The starting design was an antibody Fv directed at a ubiquitin Mut7-C domain-containing protein from an unclassified Halodesulfovibrio.

Target sequence: MPVTITCKGLPSWPKEPVTIIIEQGWTIAETLELAGITKKKHGIMAIVNGKLCLLSTQLNSHDNLTIYPRMGGG

Starting design: VH: EVQLVESGGGLVQPGGSLRLSCATSGFTSSLGLLSWVRQAPGKGLVWIGEVNILLGVINYTPSLKDQFTISRDNAKNTLYLQMNSLRAEDTAVYYCTREEKGLRDGEIQTTAYWGQGTLVTVSS VL: DIQMTQSPSSLSASVGDRVTITCRASQDISNYLNWYQQKPGKAPKLLIYYADKLESGVPSRFSGSGSGTDFTFTISSLQPEDIATYYCQQSSDYPYTFGQGTKLEIK

Numbering runs sequentially along each chain, and heavy and light always denote the antibody. All structures and outcomes were computed, and none was confirmed by experiment.

The Fv sat across a target helix and its neighbouring strand and loops. In CDR-H3, heavy Leu103 and Ile108 together covered target Trp26, Glu30, Glu33 and Leu34. Heavy Leu31, Leu54 and Leu55 lay on a hydrophobic patch formed by target Pro14, Val18, Ile20, Ala35 and Ile37, while heavy Asn52 hydrogen-bonded to the backbone of that alanine. Light Tyr50 hydrogen-bonded to target Glu33, and the backbone of light Ser91 to target Lys39.

## Step 1: heavy 52

Changing heavy Asn52 to Leu loosened the predicted grip on the target. This CDR-H2 residue gave up its hydrogen bond to the target Ala35 backbone and rested against Gly36 instead. A leucine side chain cannot satisfy a polar backbone group, and the packing apparently did not compensate.

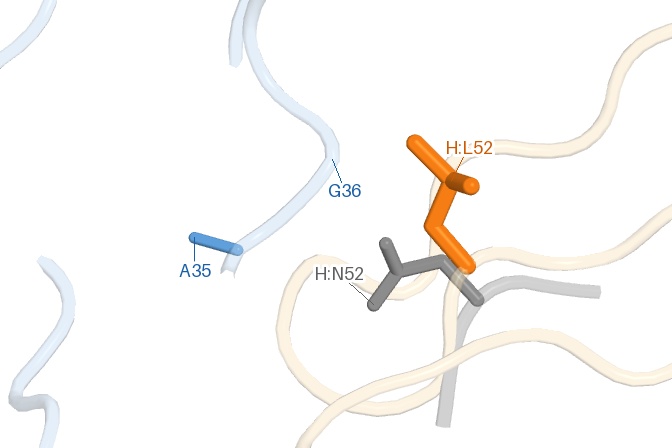
Heavy Asn52 to Leu beside target Ala35 and Gly36, with the old side chain gray, the new one orange and target residues blue. Here and below, any dashes link polar atoms that lie close in one sampled model; the discussion ignores those that don't recur across predictions.

## Step 2: heavy 31 and 103

With heavy Leu31 to Trp and heavy Leu103 to Ile, the modelled complex seemed about as tightly bound as the start. The larger CDR-H1 side chain left target Ile20 for Trp26, Leu34 and Ala35, and the isoleucine added target Leu34. Light Tyr32 gained a hydrogen bond to target Glu33, while light Ser91 lost its own to target Lys39. Gains and losses may have cancelled.

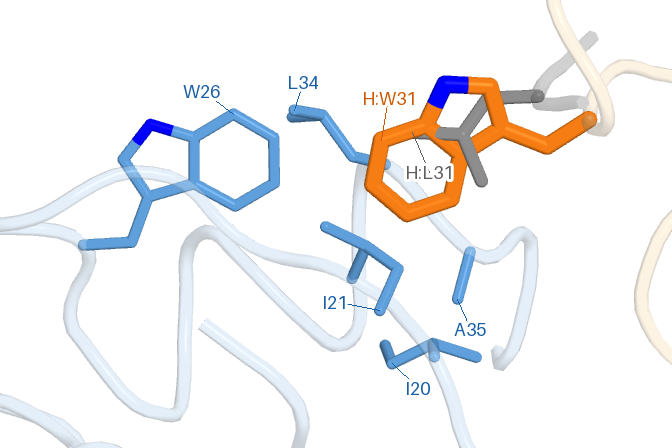
Heavy Leu31 to Trp among target Ile20, Trp26, Leu34 and Ala35.

## Step 3: heavy 101

Carrying heavy Lys101 to Leu, the binder was predicted to bind worse than the start. The CDR-H3 lysine had only grazed target Leu34, whereas leucine packed against it, so the contacts do not explain the loss. Perhaps the positive charge mattered beside the target's acidic helix.

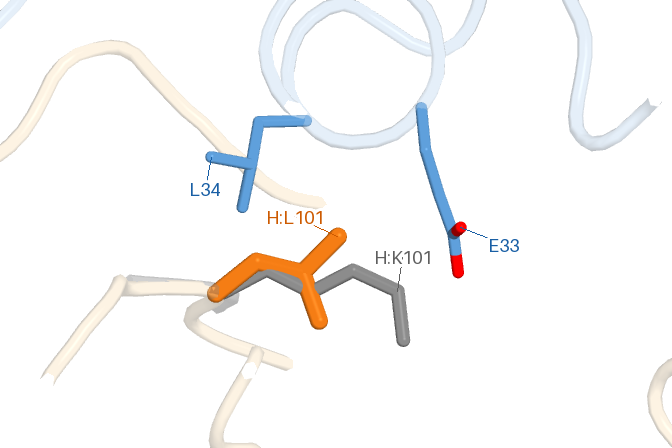
Heavy Lys101 to Leu near target Glu33 and Leu34.

## Step 4: heavy 108

With heavy Ile108 to Leu in place, predicted binding was about the same as for the start. Both isomers lay against target Glu30, Glu33 and Leu34, suggesting that this helix face accepted either shape. Light Tyr32 again found target Glu33, without evident benefit.

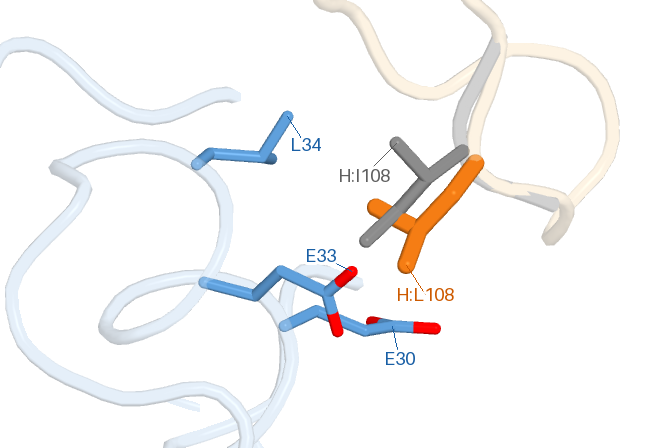
Heavy Ile108 to Leu with target Glu30, Glu33 and Leu34.

## Step 5: heavy 102

Changing heavy Gly102 to Arg tightened the predicted grip, and this became the best design so far. Arginine, like glycine, merely brushed target Leu34. Light Tyr32 gained its hydrogen bond to target Glu33, but that had also happened in neutral steps. Meanwhile heavy Leu54 lost target Val18, and light Ser91 its bond to target Lys39.

The contacts leave the gain unexplained. Replacing glycine may have stiffened CDR-H3, or the added charge may have suited the acidic helix.

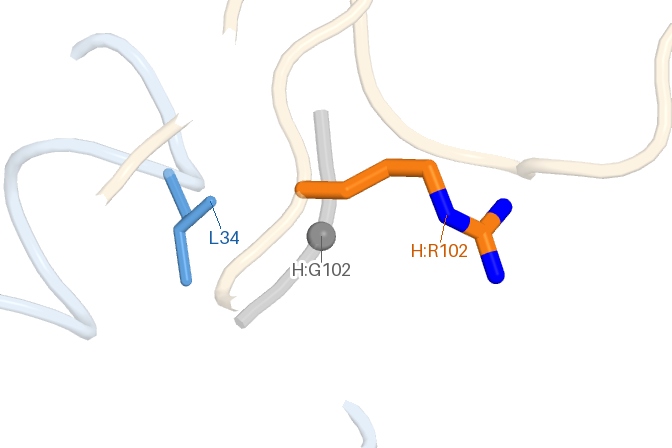
Heavy Gly102 to Arg near target Leu34.

## Step 6: light 91

With light Ser91 to Thr, the modelled complex seemed just as tightly bound as the best design so far. A glancing contact between this CDR-L3 position and target Lys39 became a backbone hydrogen bond again, which apparently added little here. Serine stayed.

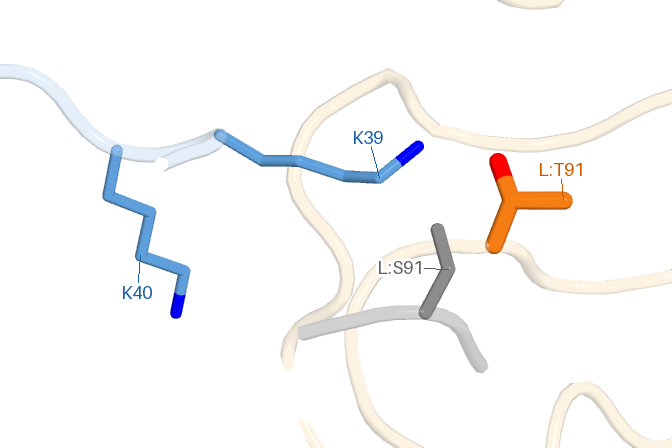
Light Ser91 to Thr beside target Lys39 and Lys40.

## Step 7: heavy 101

Carrying heavy Lys101 to Ile, the binder was predicted to bind far worse than the best design so far. Lysine had only skimmed target Glu33 and Leu34, and the new pose was too uncertain to interpret. Since leucine had also done poorly, the position probably needed lysine's charge or flexibility more than hydrophobic bulk.

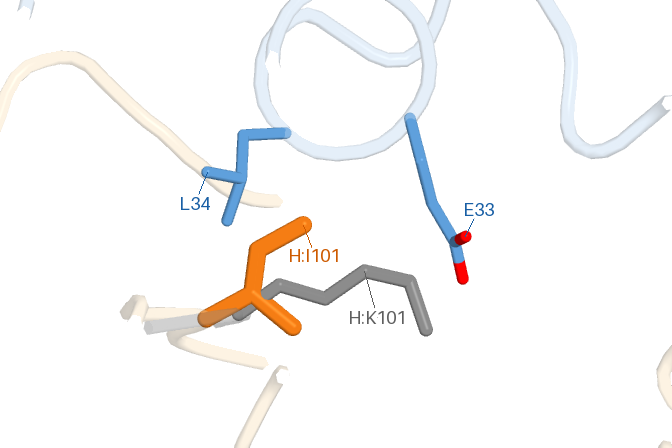
Heavy Lys101 to Ile with target Glu33 and Leu34.

## Step 8: light 32

With light Tyr32 to Glu in place, computed binding roughly matched the best design so far. The CDR-L1 tyrosine had hydrogen-bonded to target Glu33 and leaned on Glu33 and Lys40. Glutamate instead formed a salt bridge with target Lys39. That may have been offset by heavy Lys101 lying near the same positive charge, and by heavy Leu55 and Val57 losing hydrophobic contacts.

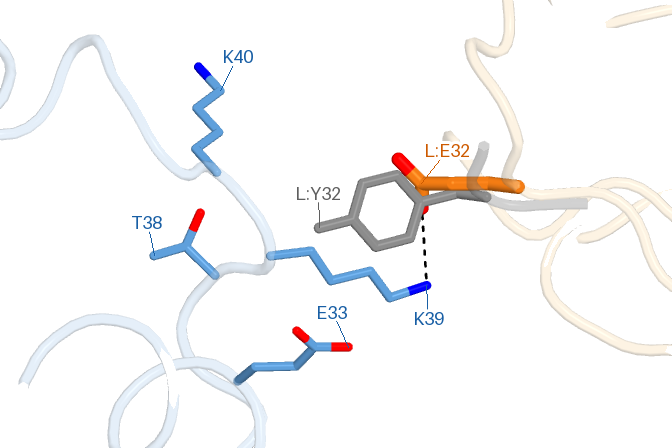
Light Tyr32 to Glu among target Glu33, Thr38, Lys39 and Lys40.

## Step 9: heavy 103

Changing heavy Leu103 to Ile, this time alone, left the predicted grip much as it was. Isoleucine kept target Trp26 and Glu30 and added Leu34, which heavy Lys101 now also lay against. Extra packing on that target leucine seemed to be worth little.

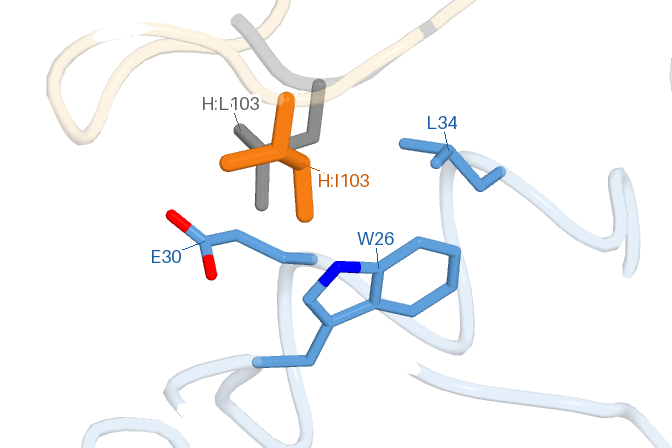
Heavy Leu103 to Ile with target Trp26, Glu30 and Leu34.

## Step 10: heavy 52

With heavy Asn52 to Ser, the modelled complex seemed more loosely bound than the best design so far. Serine scarcely reached target Ala35, and the backbone hydrogen bond disappeared, as it had with leucine. Polarity alone was apparently insufficient without the reach of asparagine's amide.

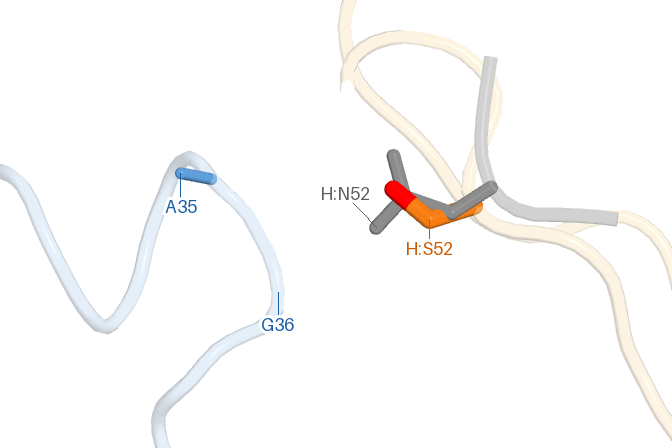
Heavy Asn52 to Ser beside target Ala35 and Gly36.

## Step 11: light 91

Carrying light Ser91 to Arg, the binder was predicted to bind like the best design so far. Serine had grazed target Lys39, and arginine found no lasting partner, plausibly because that target loop was already rich in lysine. Heavy Asn52 gained a hydrogen bond to the target Gly36 backbone, perhaps balancing light Tyr32's release of target Glu33.

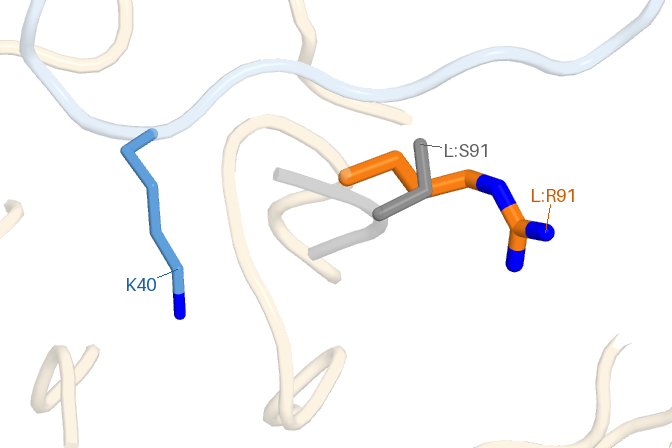
Light Ser91 to Arg near target Lys40.

## Step 12: heavy 52 and light 93

With heavy Asn52 to Pro and light Asp93 to Gln in place, predicted binding was far weaker than for the best design so far. Proline, which cannot donate a hydrogen bond, traded the bond to target Ala35 for packing against Gly36. The neutral glutamine lost aspartate's salt bridge to target Lys41. Heavy Leu31 also left target Ile20. The result fitted the earlier losses at heavy 52, but neither substitution's share could be isolated.

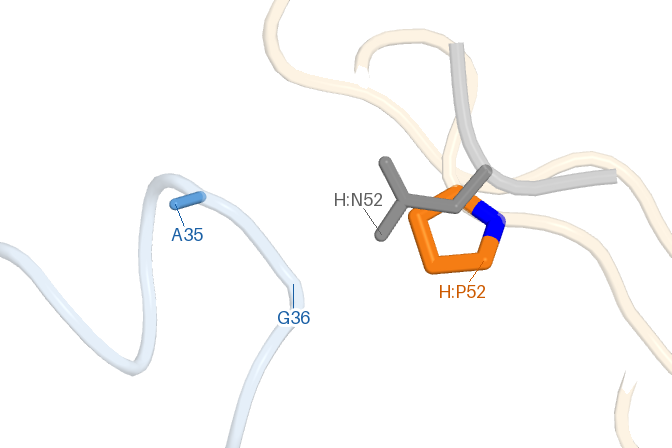
Heavy Asn52 to Pro beside target Ala35 and Gly36.

## Step 13: heavy 54 and light 32

Changing heavy Leu54 to Met and light Tyr32 to His loosened the predicted grip. Methionine kept target Ile20 but lost Ala35, and heavy Leu31 slipped off target Ile20. The shorter histidine lost tyrosine's hydrogen bond to target Glu33 and its contact with Lys40. Either substitution, or both, could have been responsible.

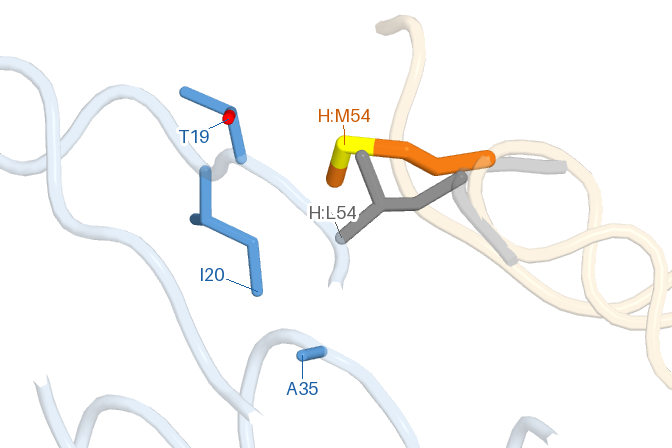
Heavy Leu54 to Met with target Thr19, Ile20 and Ala35.

## Step 14: heavy 100

With heavy Glu100 to Asp, the modelled complex seemed about as tightly bound as the best design so far. Neither acid made a lasting target contact from this CDR-H3 position, so shortening the side chain while keeping its charge presumably disturbed little.

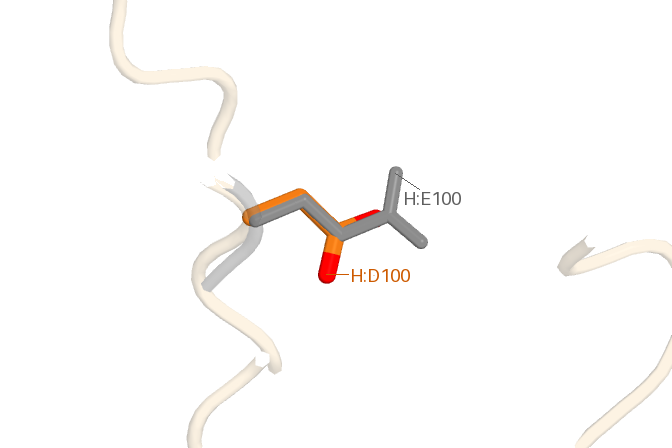
Heavy Glu100 to Asp, with no target residue close enough to draw.

## Step 15: light 96

Carrying light Tyr96 to Asp, the binder was predicted to bind better than the best design so far, and the substitution was kept alongside heavy Arg102. In CDR-L3, tyrosine's hydrogen bond to target Lys39 became a salt bridge. Heavy Glu50 also paired with that lysine, and light Tyr94 packed against it. An acidic pocket probably suited its charge better than a hydroxyl had.

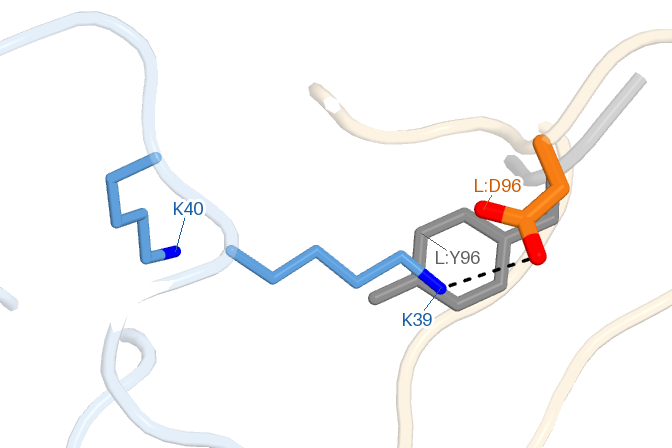
Light Tyr96 to Asp beside target Lys39 and Lys40.

## Step 16: heavy 56 and light 91

With heavy Gly56 to Ser and light Ser91 to Thr in place, predicted binding was stronger than for the best design so far, and both were carried forward. Heavy 56, in CDR-H2, had no consistent target contact before or after. Light Thr91 restored the backbone hydrogen bond to target Lys39, and light Tyr32 settled against target Lys40, although heavy Glu50 lost its salt bridge.

Threonine alone had been neutral before light Asp96 arrived. The gain could therefore reflect its new surroundings, an indirect effect of heavy Ser56, or both.

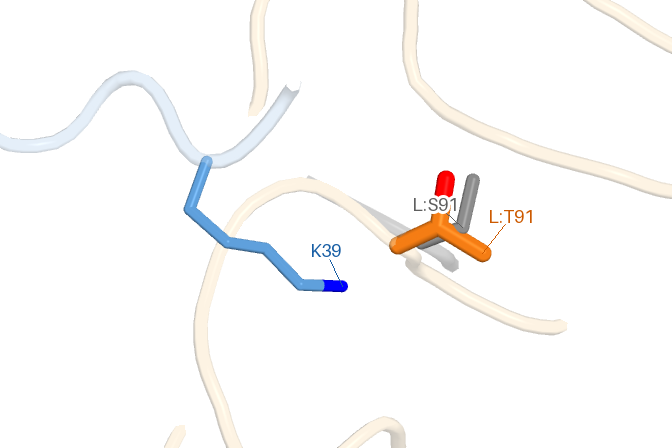
Light Ser91 to Thr beside target Lys39.

## Step 17: heavy 102 and 103

Changing heavy Arg102 to Tyr and heavy Leu103 to Val loosened the predicted grip. Tyrosine, like arginine, only brushed target Leu34. The shorter valine kept target Trp26 but exchanged Glu30 for Glu23 and Leu34, and heavy Ile108 also lost target Glu30. The cost may have come from the missing charge or the shifted packing.

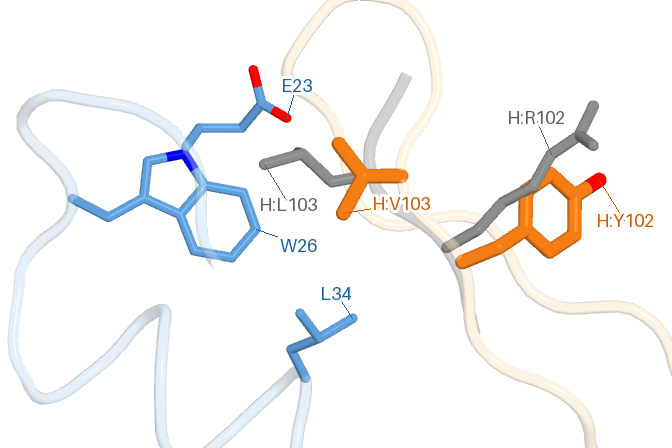
Heavy Arg102 to Tyr and Leu103 to Val near target Glu23, Trp26 and Leu34, with the old binder superimposed on the new pose.

## The final design

The best design overall came from step 16 and was predicted to bind far better than the start, with a confidently modelled interface. It carried heavy Gly56 to Ser, heavy Gly102 to Arg, light Ser91 to Thr and light Tyr96 to Asp.

Final design: VH: EVQLVESGGGLVQPGGSLRLSCATSGFTSSLGLLSWVRQAPGKGLVWIGEVNILLSVINYTPSLKDQFTISRDNAKNTLYLQMNSLRAEDTAVYYCTREEKRLRDGEIQTTAYWGQGTLVTVSS VL: DIQMTQSPSSLSASVGDRVTITCRASQDISNYLNWYQQKPGKAPKLLIYYADKLESGVPSRFSGSGSGTDFTFTISSLQPEDIATYYCQQTSDYPDTFGQGTKLEIK

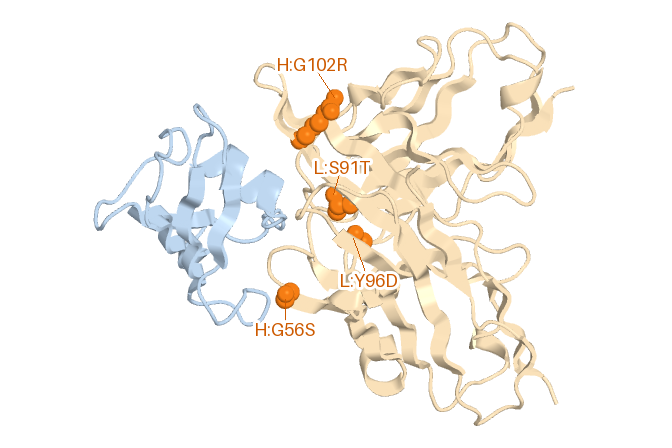
The final complex, with the target pale blue, the binder pale orange and side chains that differ from the start as orange spheres.

The predictions favored a binder with aliphatic side chains at heavy 31, 54, 55 and 57 over the target's hydrophobic patch, and leucine or isoleucine at heavy 103 and 108 along its helix. Among polar contacts, they favored asparagine at heavy 52 for the target Ala35 backbone and aspartate at light 96 for target Lys39. Light Tyr32 and Tyr50 held target Glu33, though glutamate was tolerated at light 32. Lysine at heavy 101 and arginine at heavy 102 were preferred despite little direct contact, and light Thr91 and heavy Ser56 were favored as a pair.

They argued against removing the amide at heavy 52, putting an aliphatic residue at heavy 101, or counting on extra packing against target Leu34 to improve a design.